# Redesigning a minibinder for a lupin leucine-rich repeat protein

The target is a putative leucine-rich repeat domain, L domain-containing protein from white lupin, Lupinus albus. The sequence used here may represent one domain of it.

Target sequence: MSFFKLIYTYIYLTRSSNEIRSIGLMFSFINRKRLNVYEVAKKLPQLCELTLYCCWYISKDFLEAIGICCPRIIKLNLCKGILKHEEINGDAFAIAKNMPQLKYLRLLGNKITNVGLLAILDGCPHLKWLHIVQCPYLNLKGSLLQRCFQIKYFQFDKKMLP

Starting minibinder, 90 residues: NSIDTIRITLGAAILWLEDVIEQFEEDLAKDPNDEFVQEILKAAREALKRGKARLKRTGKPDEIIVIKVTSSELASPAAFLKVMGETLAQ

In silico complex, binder last:
């Protein structure tokens, strides 16, 4: 079962959360001091799909917690937005290390570089869909681009337009 | 570029904007001349002003606000906040 759940500040989970396979978070400040990322992730053991929109302060720690606590994760749509002072490649390394079964990845507005993308390709060998949108620190060419073309459904939107 | 449709209640938008302002004010206190943070705060404060004015005018915190954004606007916090502010002013 898949549903999109709009939660302003946190996920309010019940016993039925053990059956949740898909969740979307919008406008969430999960990493604020009110919530522990592992407390949230532990309540979603069957999670297969995660979508994050406008969650500007979601850190790599949440992605690590999801990878560890939700071993069935196969789809990640990360629409985070670019913060100038955010760590470069933090999300990418968390994904590469902790989500080896990932089949679908969409990144919109991420500070990922070529190094981070290569880490994802190496760490997620089952990736079948890769969609990269508005990621200005990538410079896809040469062998890295050829690796991306080996993915069955690869799309790259290079331009940052208003 | 594709257009995404984002839905949020007026009350939730106001609460979220207050949290945005608080967080970026903390960032600005660390570097008062950060023009990136200044631009975000300017847009967030204008959006909050418009959201509060709308709530006062309508009295409907459960009103669904429909925000239509491009992928480039989603990637830019200041641009997204400006679109939200324009939507709230309607």
């Amino acid at each position: 079962m898949s549903f999109f759940k709009l939660i302003y500040t946190y996920i309010y989970l019940t016993r039925s959360s053990n059956e949740i396979r898909s969740i979307g978070l919008m406008f969430s400040f999960i990493n604020r001091k009110r919530l522990n990322v592992y407390e949230v992730a532990k309540k979603l053991p069957q999670l297969c799909e995660l979508t994050l929109y406008c969650c500007w302060y979601i850190s790599k720690d949440f992605l690590e917690a999801i990878g560890i606590c939700c071993p069935r994760i196969i789809k990640l749509n990360l629409c985070k937005g670019i913060l100038k002072h955010e760590e470069i490649n933090g999300d990418a390394f968390a994904i590469a290390k902790n989500m080896p079964q990932l089949k679908y990845l969409r990144l919109l507005g991420n500070k990922i570089t070529n190094v981070g993308l290569l880490a994802i390709l190496d760490g997620c060998p089952h990736l079948k869909w890769l969609h990269i949108v508005q990621c200005p620190y990538l410079n896809l060419k040469g062998s890295l681009l050829q690796r991306c073309f080996q993915i069955k459904y690869f799309q790259f939107d290079k331009k940052m337009l208003p | 570029n594709s257009i995404d449709t984002i839905r949020i209640t007026l009350g939730a938008a106001i609460l979220w904007l207050e949290d945005v302002i608080e967080q970026f004010e903390e960032d600005l206190a660390k570097d008062p001349n950060d023009e990136f943070v200044q631009e975000i705060l300017k847009a967030a404060r204008e959006a909050l002003k418009r959201g509060k004015a709308r709530l006062k005018r309508t009295g409907k915190p459960d009103e669904i606000i429909v925000i239509k954004v491009t992928s480039s606007e989603l990637a830019s916090p200041a641009a997204f906040l400006k679109v939200m502010g324009e939507t709230l002013a309607q």

The site is largely aromatic and nonpolar. The binder's first strand lies against the target's Met26, Phe27 and Tyr53, while its helices gather around the target's Trp56, Tyr57 and the loop from Ile82 to His85. All structures and effects on binding described here are computed, not measured. Each step mutates the baseline, meaning the best design so far.

## His4 and Lys72

What follows from histidine in place of Asp4 and lysine in place of Ser72?

Predicted binding is about level, so the baseline stays. On the first strand, histidine preserves aspartate's hydrogen bond to the target's Tyr53. In helix 3, the longer lysine rests against the target's Gln134, which serine only grazes, but the pair brings no net advantage.

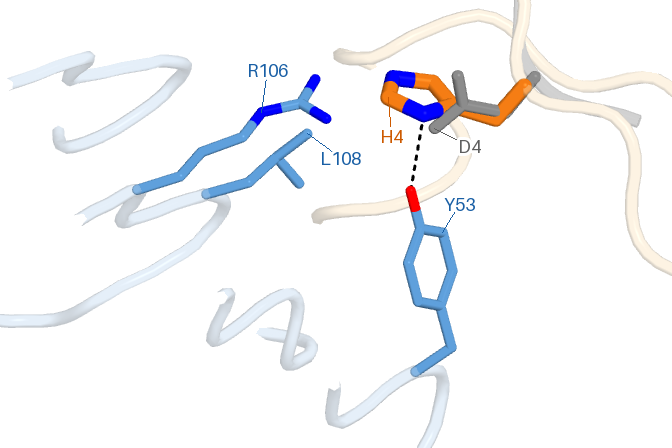
Histidine in place of Asp4 is shown near target Tyr53 and Arg106, with the old side chain gray, the new one orange and target residues blue. Here and below, any dashes link polar atoms that lie close in one sampled model; the text follows the consensus of the predictions, so the two can differ.

## Tyr75 and Tyr81

How does the binder fare with tyrosine in place of both Ala75 and Leu81?

It is a far poorer predicted binder and is dropped. In the baseline, Ala75 of helix 3 forms a backbone hydrogen bond with the target's Ile82, and Leu81 of helix 4 lies against the target's Trp56. Bulky rings may crowd these close approaches, but the variant cannot be placed reliably on the target, so its contacts are unknown.

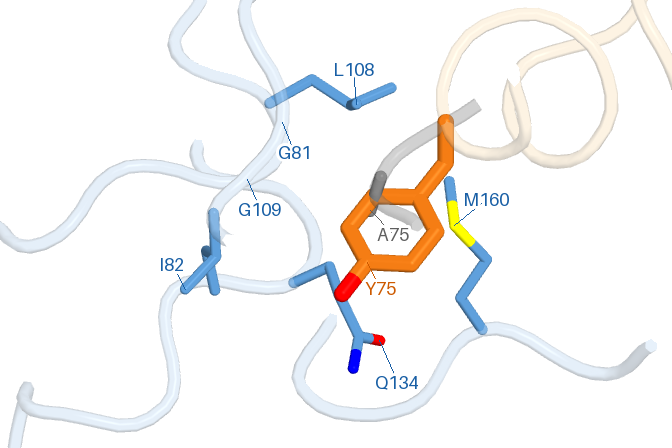
Tyrosine in place of Ala75 is shown near target Gly81, Ile82 and Gln134.

## Glu36 and Leu80

What is the effect of glutamate in place of Phe36 and leucine in place of Phe80?

The result is a predicted gain, and both mutations enter the baseline. In helix 2, Glu36 keeps phenylalanine's contacts with the target's Leu83 and Lys84 and adds a hydrogen bond to that lysine's backbone. In helix 4, Leu80 still meets target Cys54 and Trp56 but no longer reaches Phe27. The binder's Pro77 also picks up target Leu83. The new hydrogen bond is a plausible contributor, though neither mutation is tested alone.

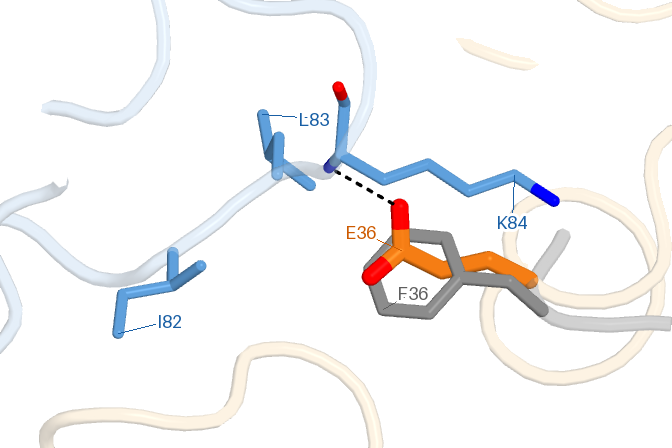
Glutamate in place of Phe36 is shown beside target Ile82, Leu83 and Lys84.

## Trp9 and Tyr74

Where do tryptophan in place of Thr9 and tyrosine in place of Leu74 leave the design?

It comes out far behind in the prediction, and neither is kept. Strand position 9 makes no lasting target contact with either residue. In helix 3, Tyr74 retains leucine's contacts with target Tyr53 and Leu108 and extends to Cys54 and Cys79. However, the hydrogen bonds from Asp4 to target Tyr53 and from Asp34 to target His85 disappear, suggesting that the added bulk unsettles the wider fit.

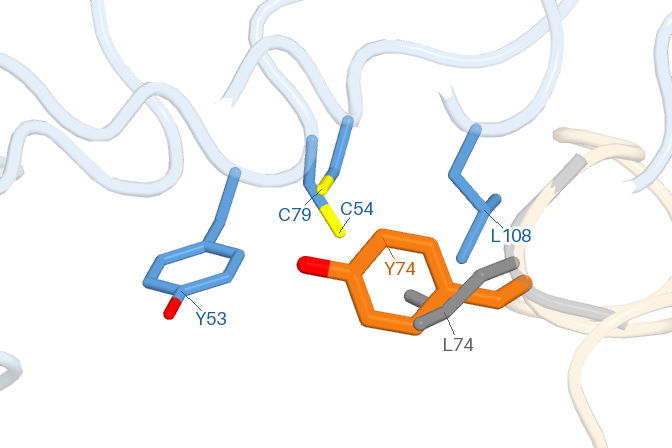
Tyrosine in place of Leu74 is shown among target Tyr53, Cys54, Cys79 and Leu108.

## Gly12, Tyr16, Tyr23 and Lys87

What happens with glycine in place of Ala12, tyrosine in place of both Trp16 and Gln23, and lysine in place of Thr87?

This is a predicted loss, leaving the baseline unchanged. In helix 1, Tyr16 meets target Phe27 and Trp56 just as tryptophan does. Tyr23 trades glutamine's hydrogen bond to target Asn31 for one to Tyr57 and also touches target Phe29. Positions 12 and 87 stay out of steady contact. Elsewhere, Ile6 gains target Tyr53 while Phe24 loses target Tyr57. Tyr23 may be competing with its neighbor for that ring, but the cause is not isolated.

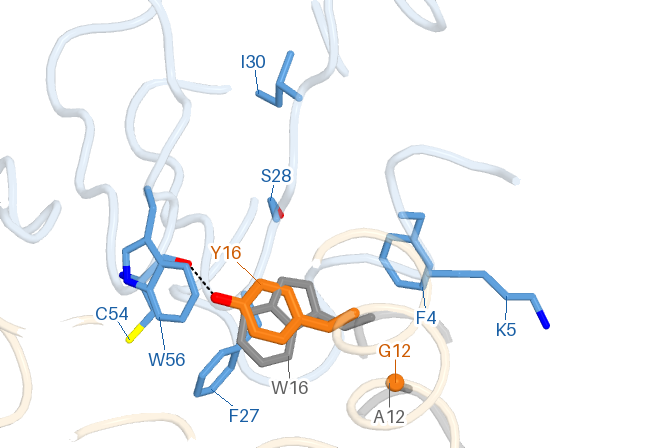
Tyrosine in place of Trp16 and glycine in place of Ala12 are shown with target Phe27, Cys54 and Trp56.

## Leu7, Ala19, Leu77 and Phe80

What comes of leucine in place of both Arg7 and Pro77, alanine in place of Asp19, and phenylalanine in place of Leu80?

A large predicted loss follows, and the set is discarded. Strand position 7 remains without a steady partner, Ala19 in helix 1 finds target Ile30, and Phe80 regains target Phe27. In helix 4, Leu77 lacks proline's contact with target Gly81.

Around the target's Trp56, the binder's Val20, Phe24 and Leu81 all lose contact, although Leu74 now meets it and Gln23 gains a hydrogen bond to target Tyr57. Proline's compact, rigid ring may help organize this nonpolar cluster.

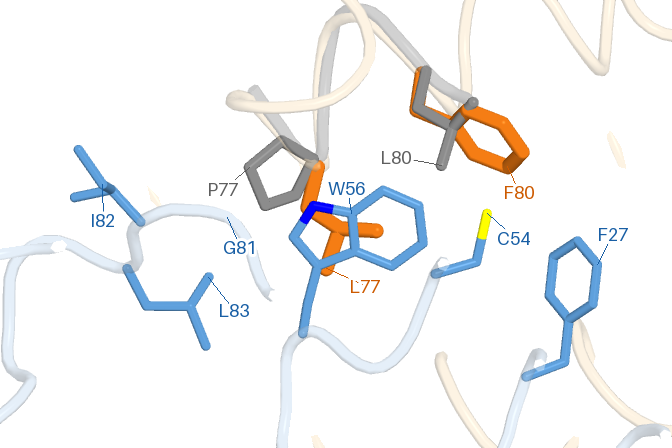
Leucine in place of Pro77 and phenylalanine in place of Leu80 are shown with target Phe27, Trp56, Gly81 and Leu83.

## Ile9, Tyr20, Asn72 and Ile80

How does the design respond to isoleucine in place of both Thr9 and Leu80, tyrosine in place of Val20, and asparagine in place of Ser72?

It falls far behind in the prediction, so the baseline holds. No dependable bound arrangement emerges to explain why. In the baseline, Thr9 and Ser72 have little or no target contact, whereas Val20 of helix 1 and Leu80 both touch the target's Trp56. A large ring or altered branching might fit badly there.

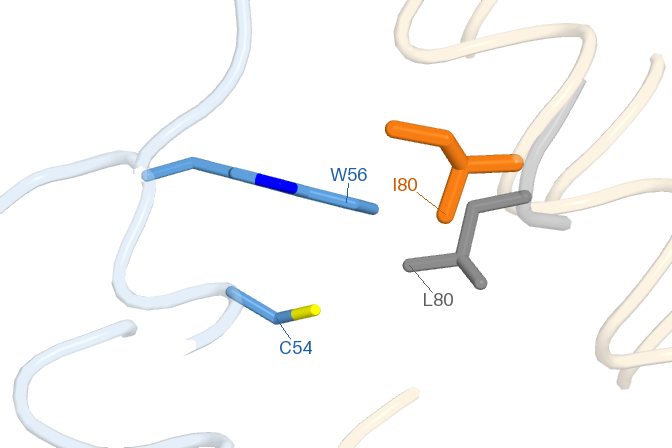
Isoleucine in place of Leu80 is shown near target Cys54 and Trp56, with the variant overlaid on the baseline's pose.

## Val7 and Lys75

What do valine in place of Arg7 and lysine in place of Ala75 do?

They make a much poorer predicted binder and are not retained. The contacts do not explain this. Lys75 keeps the backbone bond to target Ile82, adds packing against target Ile82 and Gly109, and hydrogen-bonds to target Gln134. Val7 brushes target Leu6, and helix 1 gains contacts too. Confining a long, charged side chain where alanine sat may carry a cost.

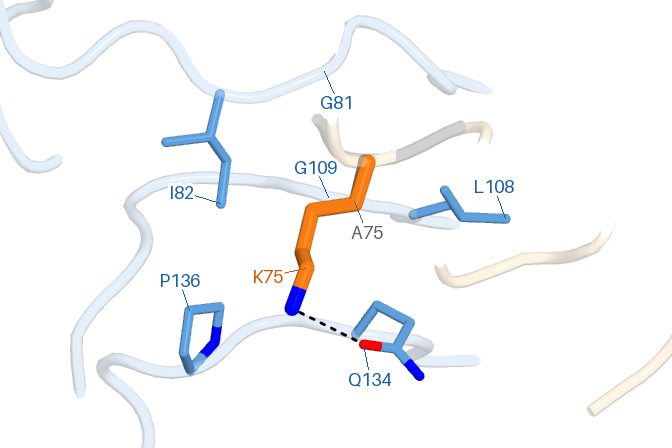
Lysine in place of Ala75 is shown near target Ile82, Gly109 and Gln134.

## Arg36 and Val40

How do arginine in place of Glu36 and valine in place of Ile40, both in helix 2, compare with the baseline?

The pair comes out behind in the prediction and is set aside. Arg36 only skims the target's Lys84, giving up glutamate's hydrogen bond and its packing against target Leu83. The shorter Val40 loses a faint contact with that same leucine. Arginine's side chain cannot accept a hydrogen bond from a backbone amide, which may account for part of the loss.

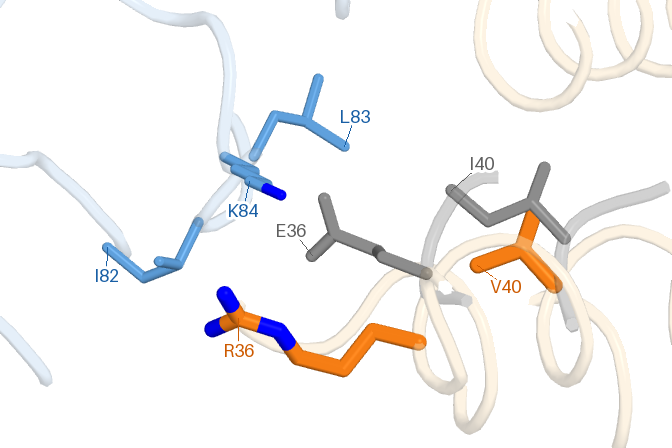
Arginine in place of Glu36 and valine in place of Ile40 are shown beside target Leu83 and Lys84.

## Met24 and His34

What results from methionine in place of Phe24 and histidine in place of Asp34?

The variant is a poorer predicted binder, and the baseline stands. In helix 1, Phe24 spans the target's Trp56, Tyr57 and Leu83, while methionine reaches only Tyr57. In the following loop, His34 leans on target His85 without aspartate's hydrogen bond. Losing either the broad ring or the polar link could be responsible.

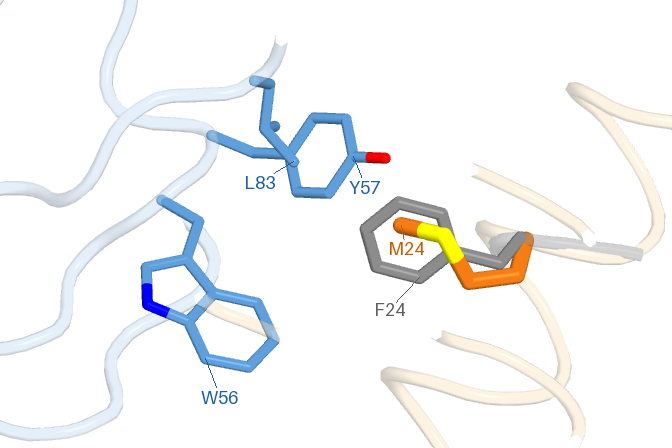
Methionine in place of Phe24 is shown with target Trp56, Tyr57 and Leu83.

## His36 and Val80

What about histidine in place of Glu36 and valine in place of Leu80?

The mutations bring a predicted loss and are left behind. His36 has no stable hold on the target loop that glutamate engages, while Val80 still touches target Cys54 and Trp56. This points toward position 36, although valine's smaller size may also matter.

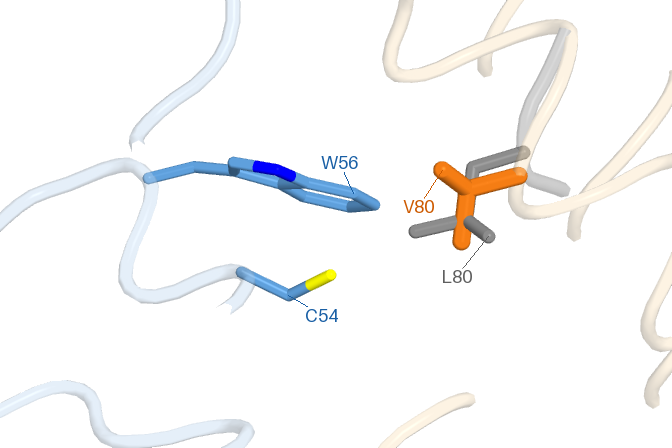
Valine in place of Leu80 is shown beside target Cys54 and Trp56.

## Val6, Gln16, Leu20 and Gln74

What is the outcome with valine in place of Ile6, glutamine in place of both Trp16 and Leu74, and leucine in place of Val20?

The predicted loss is large, and none is carried forward. The binder shifts on the target. Gln16 loses target Trp56 while gaining Phe3 and a hydrogen bond to the target's Met26 backbone, and Val6 exchanges target Phe27 for Tyr53. Positions 20 and 74 keep their partners.

Despite a new salt bridge from Asp4 to target Arg106, the binder's Ile8, Pro77 and Leu80 part from target Phe27, Leu83 and Trp56, respectively. Polar glutamines may be poor substitutes on so nonpolar a surface.

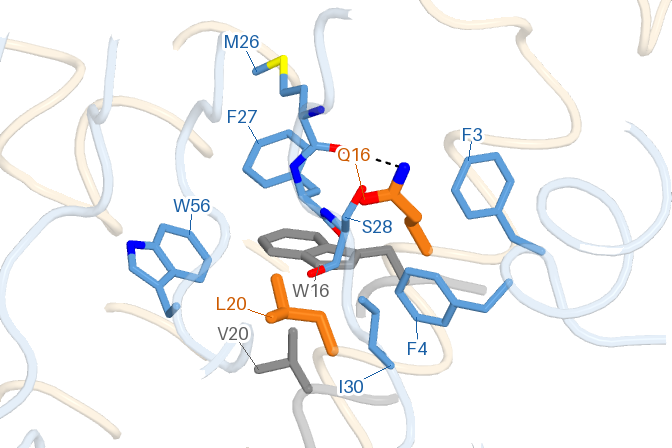
Glutamine in place of Trp16 and leucine in place of Val20 are shown with target Phe3, Met26, Phe27 and Trp56.

## Arg30 and Glu34

How does the prediction treat arginine in place of Lys30 and glutamate in place of Asp34?

It is essentially a tie, so the baseline remains. Arg30 in helix 1 brings its positive charge near the target's Arg32. Glu34 gives up the hydrogen bond to target His85 and only grazes target Lys84, while Ile6 gains target Tyr53. The bond at position 34 therefore appears dispensable, at least in this setting.

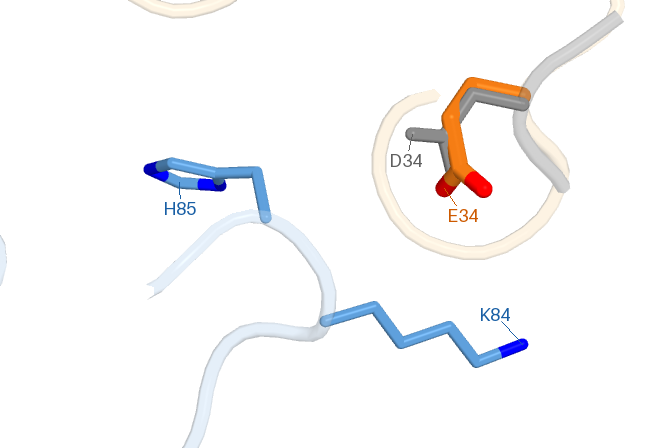
Glutamate in place of Asp34 is shown near target Lys84 and His85.

## Gly12, Tyr16, Lys38 and Asn76

What happens with glycine in place of Ala12, tyrosine in place of Trp16, lysine in place of Gln38 and asparagine in place of Ser76?

This design comes out ahead in the prediction and becomes the baseline. Where tryptophan touches target Phe27 and Trp56, Tyr16 lies along target Met26, Phe27 and Ser28 and hydrogen-bonds to the target's Cys54 backbone. Gly12 lightly meets target Thr9, while positions 38 and 76 have no steady contact before or after. Asp4 gains a salt bridge to target Arg106, Leu74 reaches target Cys79, and Ile6 moves from target Phe27 to Tyr53.

Gly12 and Tyr16 also appear in the earlier predicted loss with Tyr23 and Lys87, where the bond to Cys54 is absent. Their value seems to depend on the accompanying mutations.

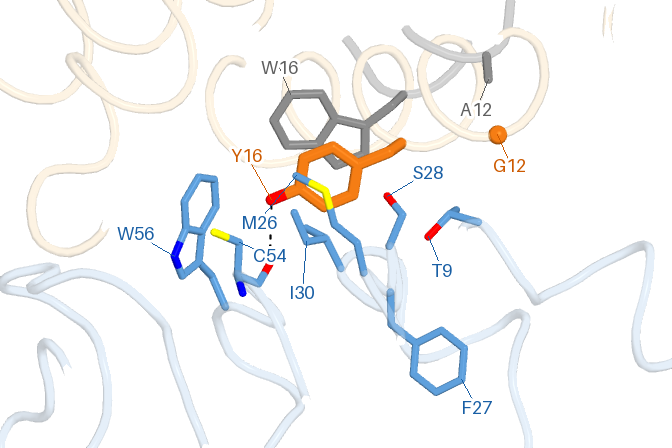
Tyrosine in place of Trp16 and glycine in place of Ala12 are shown with target Thr9, Met26, Phe27, Ser28 and Cys54.

## Arg9 and Phe80

What follows from arginine in place of Thr9 and phenylalanine in place of Leu80?

The variant is a better predicted binder, and both mutations are kept. Arg9 rests against the target's Leu6, where threonine has no steady partner. Leu80 touches only target Cys54 in this baseline, whereas phenylalanine spans target Met26, Cys54 and Trp56. The target's Thr9 also gains a hydrogen bond from the Gly12 backbone and a contact with Tyr16.

The larger ring may fill space left by the change at position 16. Since Phe80 is removed in an earlier predicted gain and restored in a predicted loss, it cannot be called a general improvement.

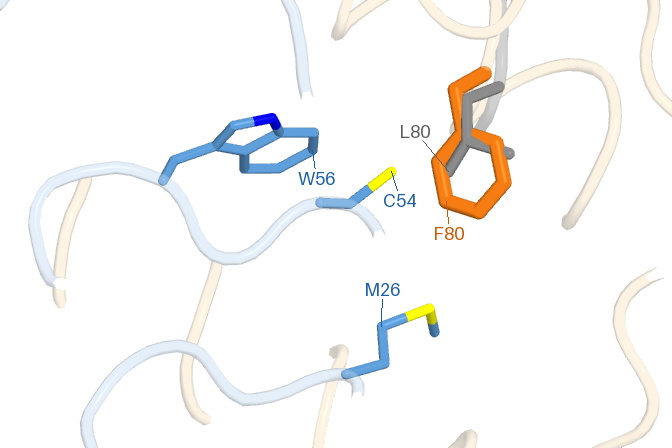
Phenylalanine in place of Leu80 is shown with target Met26, Cys54 and Trp56.

## What this target wants from a binder

The best design overall carries Arg9, Gly12, Tyr16, Glu36, Lys38 and Asn76, with the original Phe80 restored. It is a far better predicted binder than the start, and its interface is modelled with confidence.

Final sequence: NSIDTIRIRLGGAILYLEDVIEQFEEDLAKDPNDEEVKEILKAAREALKRGKARLKRTGKPDEIIVIKVTSSELANPAAFLKVMGETLAQ

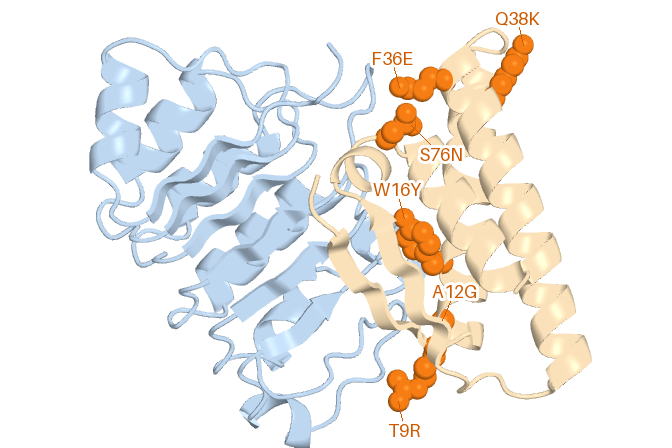
The whole final complex is shown with the target pale blue, the binder pale orange and side chains that differ from the start as orange spheres.

The predictions favor a nonpolar cluster around the target's Trp56, built from compact Val20, aromatic Phe24, rigid Pro77, Leu81, and phenylalanine or leucine at position 80 according to context. Beside it, they favor an aromatic residue at position 16, in the best design a tyrosine that bonds to the target's backbone, accompanied by Gly12.

Along the target loop from Ile82 to His85, they favor a small Ala75 and a hydrogen-bond acceptor such as Glu36. Asp4, Ile6 and Leu74 engage the target's Tyr53, and in the best design binder residues 6 to 9 lie along the target's N-terminal segment.

The predictions disfavor designs with bulky residues at position 75, tyrosine at 20 or 74, glutamine at 16 and 74, arginine or histidine at 36, methionine at 24 or leucine at 77. Because every step combines mutations, these preferences are inferences. Added contacts alone are a poor guide, since several variants gain them and still fall far behind in the prediction.